# Tuning a nanobody against the toxin RelE

The target was RelE, the toxin of a bacterial addiction module.

Target sequence: MRVFLNKSFRRFARKEKISHAKLLEVVGDASRGIIDADLGGGVLKQRIARPGEGKSGGYRAIIFFRRHERTFFIYGYAKKDLDNITEEEQSDFRKLAGHVLGLSDETLVKLLEKKDLFEITKSKNGEQDDKQKKSPK

Starting nanobody: EVQLVESGGGLVQTGDSLRLSCAASGSTSGIFYEAWFRQAPGKQRELVARVILDLYTEYADFAKVRFTISRDTAKQTVYLQMSSLRPEDTAVYYCAVRLIGHSYWGQGTQVTVSS

Predicted structure:
Amino acid sequence: MRVFLNKSFRRFARKEKISHAKLLEVVGDASRGIIDADLGGGVLKQRIARPGEGKSGGYRAIIFFRRHERTFFIYGYAKKDLDNITEEEQSDFRKLAGHVLGLSDETLVKLLEKKDLFEITKSKNGEQDDKQKKSPK
Amino acid sequence: EVQLVESGGGLVQTGDSLRLSCAASGSTSGIFYEAWFRQAPGKQRELVARVILDLYTEYADFAKVRFTISRDTAKQTVYLQMSSLRPEDTAVYYCAVRLIGHSYWGQGTQVTVSS
């Protein structure tokens, strides 16, 4: 499973201090069929728990998910700031997901090089711990 | 609140090129898309081009070959490069920024293409 952030979500996650480990936990849940809302077309709305607040009081992530292959974190928000995503917005997310989930590996390399996408992976602690958190899975 | 100011419109001849600019001011956190729309006299406003979440660019069919949307994030500015202009491109061009749940619009810039 490869996991990516776009610029918008990466900025949100850094501002809200959401760890890469928490994001990987969300992907793990989705891979096990724990889905908070399925918006169709590979678009999921998943809750992100904050320490001390639980899932119901924290954040929401729009992700583009293809099981066993790739996940893209695309848009994040706090529940208090937005109640619902409109049908028009959901339709636009499905259109984007159709494009993004179908990207070739060659295009993904170019987007990573341009810093339009960011790949995350599990950190290796206790051995050659690296300040860069991206590596192939 | 976001304020949008378009510039670069004017009167040009068939076959000319023109670059429109849209400068954004105010808080622009959480942009869903940045877009150009146009409205010709007596017609409904229509999408020209938009960039969704920094990853996907959508063009109207009439724009796919001749127009390019781009951005300068450091300047908070969105551009529309228009090439091979035709009289049917005559319209008021509007910049739009969409946040989830909110839209902001500029006042528009006139583009007139003479034959």

Every structure here was computed, and every outcome came from comparing predicted interfaces, with nothing measured. Residues are numbered sequentially along each chain, without an antibody numbering scheme.

The starting design used all three CDR loops. In CDR1, F32 lay against RelE's helical residues E89, D92 and F93. In CDR2, L53, L55 and Y56 provided packing, while R50 and E58 formed salt bridges with target D92 and K95, respectively. In CDR3, R98 paired with target E88 and E89, and I100 nestled among target Y75, L82, E89 and F93. This design was the first baseline, and each variant was built on and compared with the best design so far.

## 1. Y56R

The CDR2 mutation Y56R was predicted to impair binding. Arginine kept tyrosine's contacts with target L96 and H99 but lost K95, and the binder's R50 and E58 salt bridges disappeared. A positive charge beside RelE's K95 may have unsettled these pairings.

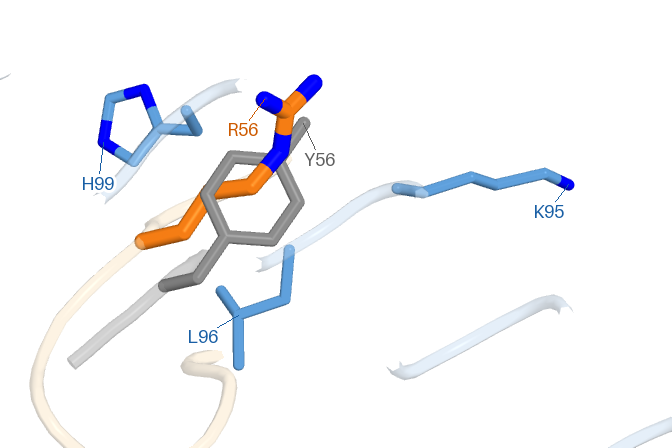
Y56R near target K95, L96 and H99, with the old side chain gray, the new one orange and target residues blue. The close-ups each come from a single predicted structure, whose polar contacts are dashed; a bond that most other predictions lack is treated as absent in the text.

## 2. G101E

In CDR3, G101E was predicted to impair binding severely. The backbone hydrogen bond to target E89 survived and glutamate reached target L82, but binder R98 stopped packing against E89. Another acid probably suited this already acidic patch poorly.

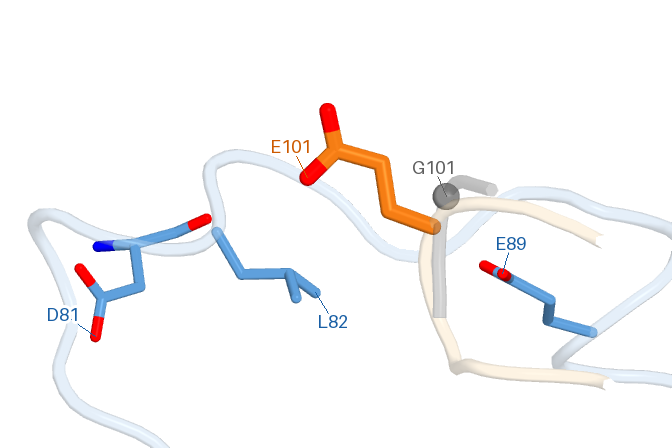
G101E beside target D81, L82 and E89.

## 3. D54Y and L55Y

Together, D54Y and L55Y in CDR2 were predicted to impair binding. Position 54 went from grazing target K7 to grazing S8 and R11, while position 55 traded target N6 and L117 for L111. The larger rings seemed to offer little in return for the leucine's lost contacts.

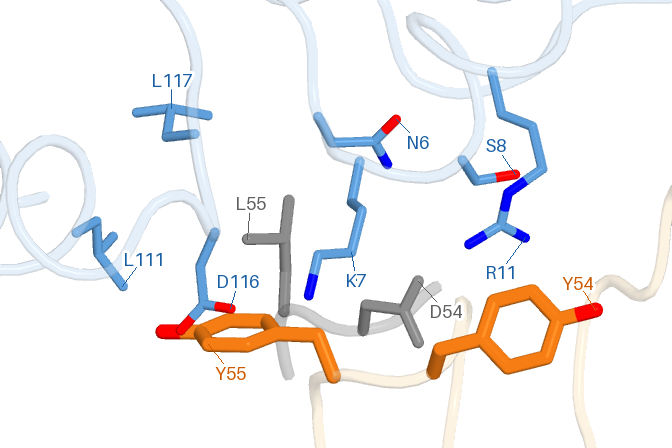
D54Y and L55Y among target N6, K7, S8, R11, L111 and L117.

## 4. L53Y and L55P

Pairing L53Y with L55P was predicted to impair binding greatly. Binder L53 had rested on target I74 and L96, and L55 on target N6 and L117. The variant could not be placed reliably, so its contacts offered no explanation, although proline may have restricted the shape of CDR2.

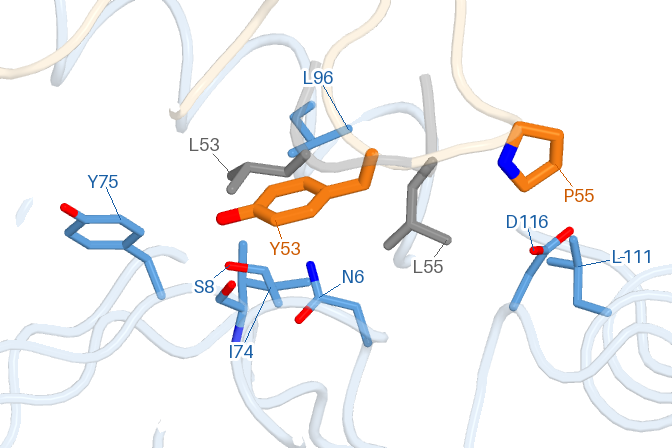
L53Y and L55P laid onto the earlier design's pose, near target N6, I74, L96 and L111.

## 5. G30L and F32H

The CDR1 mutations G30L and F32H were predicted to impair binding sharply. Previously, G30 had skimmed target Y75 and F32 had covered target E89, D92 and F93. No dependable binding arrangement emerged afterward. Added bulk at 30 or a more polar ring at 32 could have been responsible.

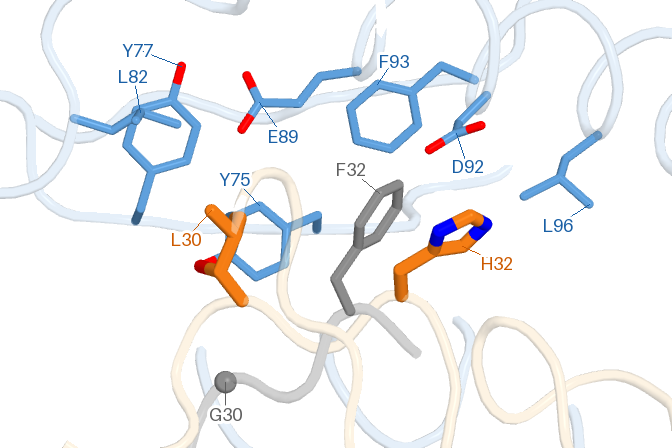
G30L and F32H with target Y75, E89, D92 and F93.

## 6. D54P and Y56R

Combining D54P with Y56R was predicted to impair binding badly. In the baseline, D54 had brushed target K7 and Y56 had leaned on target K95, L96 and H99. The variant's placement was uncertain. Since Y56R alone had cost less, proline probably added harm, perhaps by constraining CDR2.

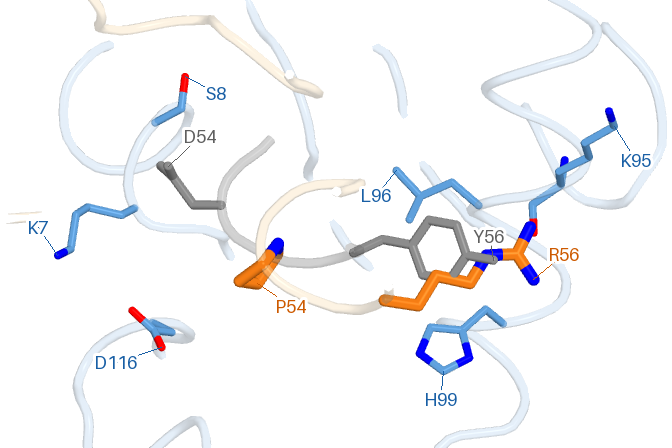
D54P and Y56R with target K7, K95, L96 and H99.

## 7. R50P and I100P

R50P in CDR2 and I100P in CDR3 were jointly predicted to impair binding. Position 50 lost its salt bridge to target D92, which paired with binder R98 instead. Position 100 held on to target Y75 and L82 but released E89 and F93. Either loss could have mattered, as could the broken bridge between binder E58 and target K95.

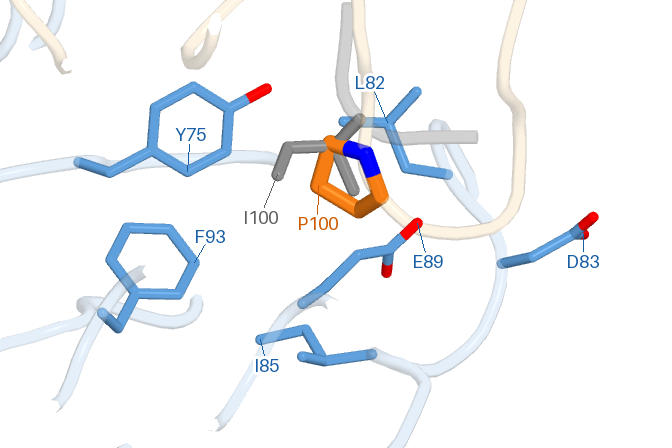
I100P among target Y75, L82, E89 and F93.

## 8. I52L

The CDR2 mutation I52L was predicted to improve binding. Isoleucine had hardly reached target L96, whereas leucine packed against it, and binder L55 gained contact with target V100. Moving the side chain's branch farther from the backbone apparently gave a closer fit to this hydrophobic helix surface. I52L entered the baseline.

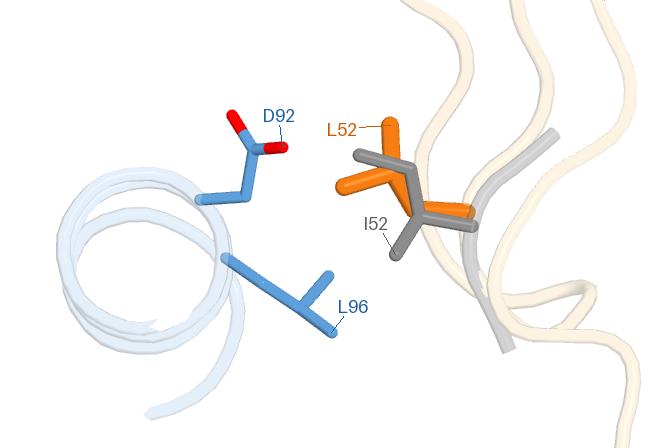
I52L beside target D92 and L96.

## 9. F32W and L52S

Introducing F32W and L52S was predicted to impair binding. Tryptophan kept target F93 and exchanged D92 for Y75 and L96, while serine still touched target L96. However, binder R50 and E58 lost their salt bridges. The bigger ring or the small polar serine may have disturbed how CDR2 sat.

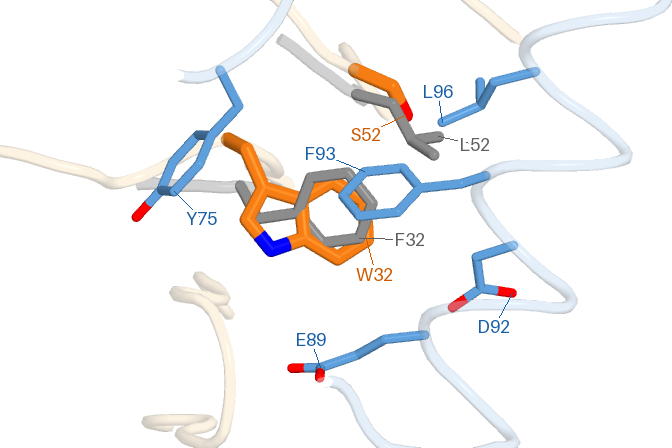
F32W and L52S near target Y75, D92, F93 and L96.

## 10. L53G

On its own, L53G was predicted to impair binding heavily. Leucine had pressed against target L96, but glycine only grazed that residue and N6. Binder F32 moved from target D92 to Y75, and binder R98 lost its salt bridge to target E89. Removing the side chain seemed to rearrange the surrounding interface unfavorably.

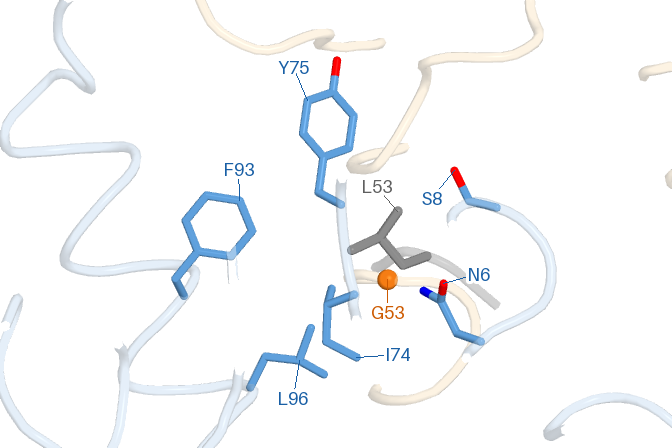
L53G near target N6, Y75 and L96.

## 11. F32A and G101S

F32A with G101S was predicted to impair binding substantially. Alanine made no stable contact where phenylalanine had met target D92 and F93, and binder R50 lost its salt bridge. Serine preserved the backbone hydrogen bond to target E89. Lost hydrophobic packing at 32 was a plausible cause, though neither mutation was tested separately.

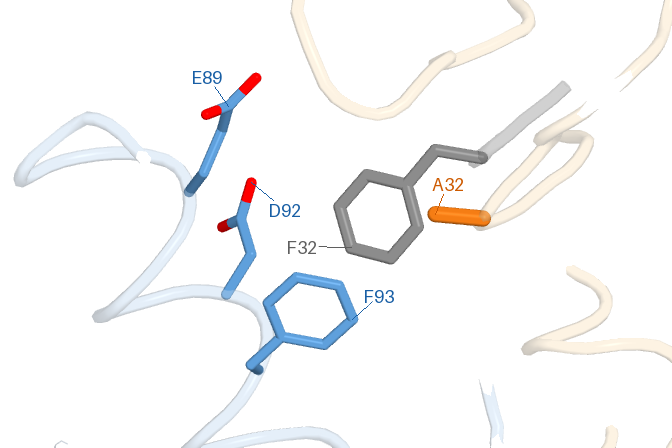
F32A facing target E89, D92 and F93.

## 12. L53F

With L53F, predicted binding was essentially unchanged. The ring kept leucine's contact with target L96 and added S8, I74, Y75 and F93. Meanwhile, binder G30 lost a backbone hydrogen bond to target Y75, and binder L55 left target N6. Gains and losses may have canceled, and the baseline kept L53.

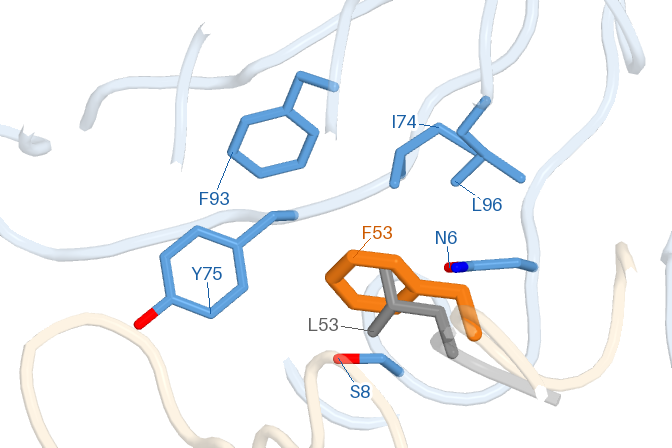
L53F among target S8, I74, Y75, F93 and L96.

## 13. Y56L and I100L

Y56L and I100L together were predicted to improve binding. Both positions kept their target partners: K95, L96 and H99 for 56, and Y75, L82, I85, E89 and F93 for 100. Binder L55 gained a backbone hydrogen bond to target H99. That bond or a subtly closer fit may have helped, but the credit could not be divided. Both leucines joined the baseline.

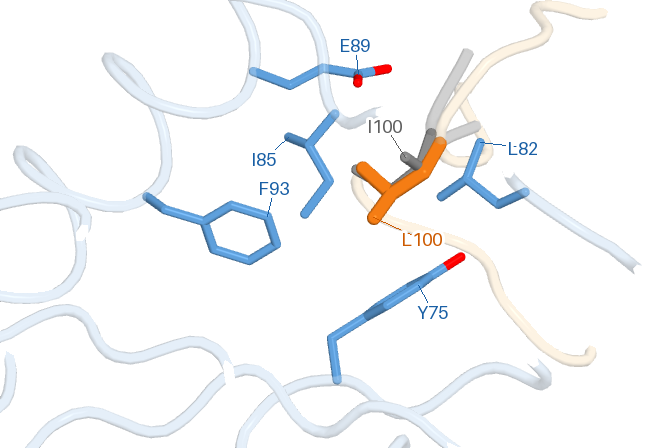
I100L among target Y75, L82, I85, E89 and F93.

## 14. L53G and L99K

Adding L53G and the CDR3 mutation L99K was predicted to impair binding severely. Position 53 exchanged packing against target L96 for a backbone hydrogen bond to target N6, while position 99 remained peripheral. Binder F32 again moved from target D92 to Y75, echoing design 10 and suggesting that glycine contributed.

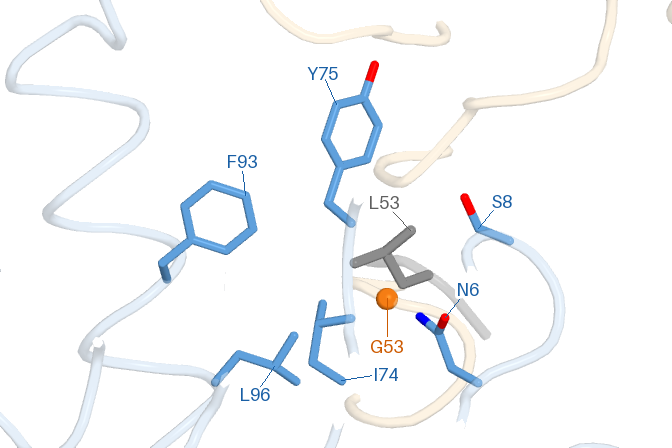
L53G with target N6, I74, Y75 and L96.

## 15. S29A and L52A

The mutations S29A and L52A were predicted to impair binding greatly. Position 29 in CDR1 stayed marginal, and A52 still touched target L96. Yet the nanobody shifted, breaking R50's salt bridge to target D92 and L55's hydrogen bond to target H99. As in design 9, a small residue at 52 may have supported CDR2 poorly.

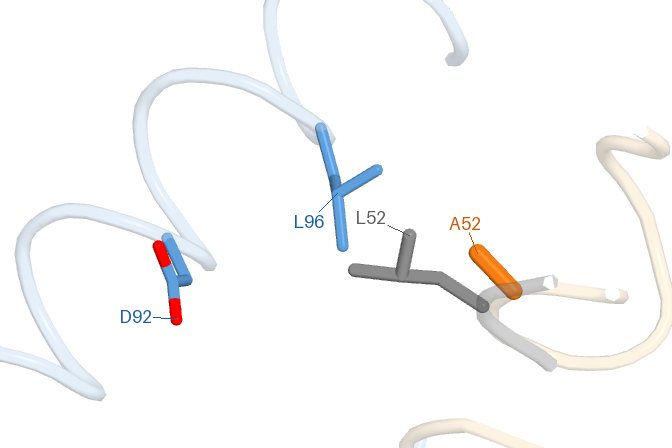
L52A beside target D92 and L96.

## 16. F32L and L53G

Making F32L alongside L53G was predicted to improve binding. Position 32 kept target F93 and swapped D92 for E89, while position 53 gave up target L96 for a backbone hydrogen bond to N6. Elsewhere, binder S29 met target F12, binder L52 met target D92, and the backbone of binder I31 hydrogen-bonded to target S8, although binder L55 lost its bond to target H99.

Glycine had fared poorly with F32 present, even when it bonded to target N6. The smaller leucine may have let CDR1 and CDR2 settle together against RelE, though F32L was never tried alone. Both mutations were carried forward.

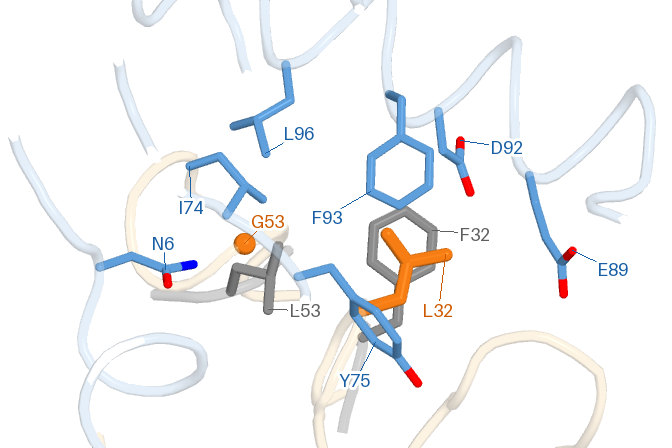
F32L and L53G with target N6, E89, D92, F93 and L96.

## 17. S29D and L56R

S29D combined with L56R was predicted to impair binding sharply. Position 29 left target F12 and only skimmed S8, R11 and K15, while position 56 lost target K95. Hydrogen bonds from binder I31 to target S8 and binder D54 to target K7 also vanished. Repulsion near RelE's K95 and a displaced CDR1 could both have contributed.

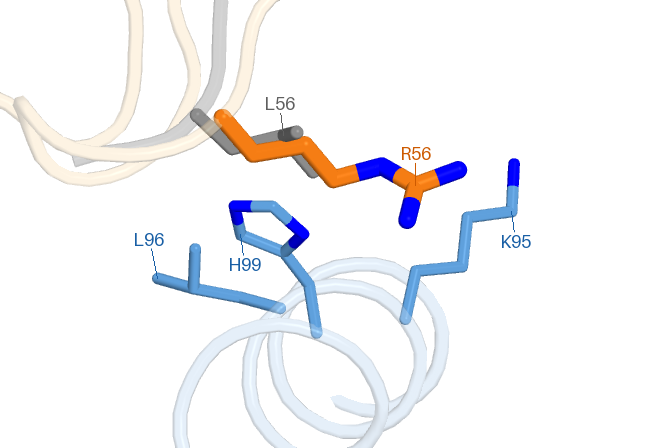
L56R near target K95, L96 and H99.

## 18. D54I and R98H

D54I plus R98H was predicted to impair binding. Aspartate had hydrogen-bonded to target N6 and the backbone of K7 and S8, whereas isoleucine, whose side chain cannot form such bonds, rested on target D116. Histidine replaced arginine's salt bridge to target E89 with a hydrogen bond and packing. Either loss of polar chemistry could explain the result.

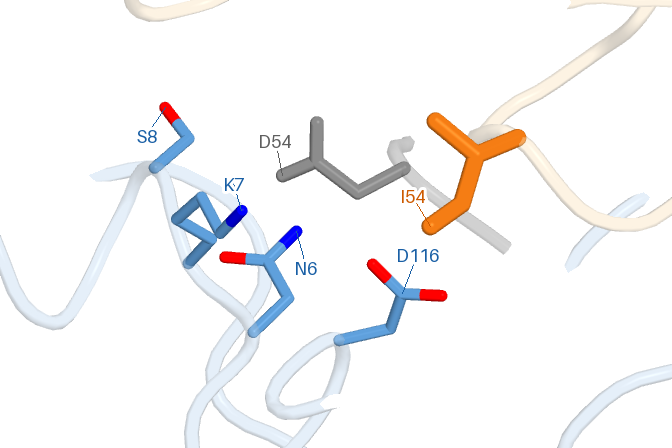
D54I near target N6, K7, S8 and D116.

## The best design

Design 16 was the best overall, carrying F32L, I52L, L53G, Y56L and I100L. It was predicted to bind far better than the starting nanobody, with a confidently modelled interface.

Final sequence: EVQLVESGGGLVQTGDSLRLSCAASGSTSGILYEAWFRQAPGKQRELVARVLGDLLTEYADFAKVRFTISRDTAKQTVYLQMSSLRPEDTAVYYCAVRLLGHSYWGQGTQVTVSS

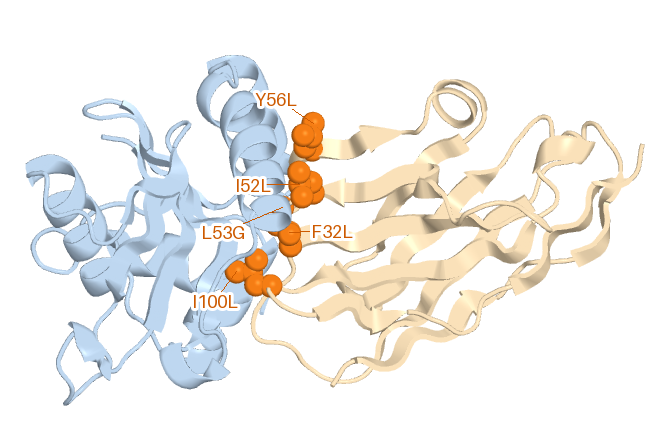
The final complex, with RelE pale blue, the nanobody pale orange and side chains that differ from the start as orange spheres.

## What RelE wants from a binder

The predictions favored medium-sized hydrophobic side chains along RelE's helical surface around F93 and L96. Leucines at binder positions 32, 52, 56 and 100 supplied them, with L100 also reaching target Y75 and L82, and binder L55 covering target V100, L111 and L117. Larger aromatic replacements brought no gain.

Polar contacts framed this packing. The favored design kept binder R50, E58 and R98 opposite target D92, K95 and E89, respectively, while binder G53 and D54 hydrogen-bonded to the target's N6 to S8 segment. Glycine at 53 was favored only alongside leucine at 32.

The predictions argued against arginine at binder position 56 and glutamate at 101. More tentatively, because these mutations came in pairs, they also disfavored prolines in the contacting loops, alanine or histidine at 32, and small residues at 52.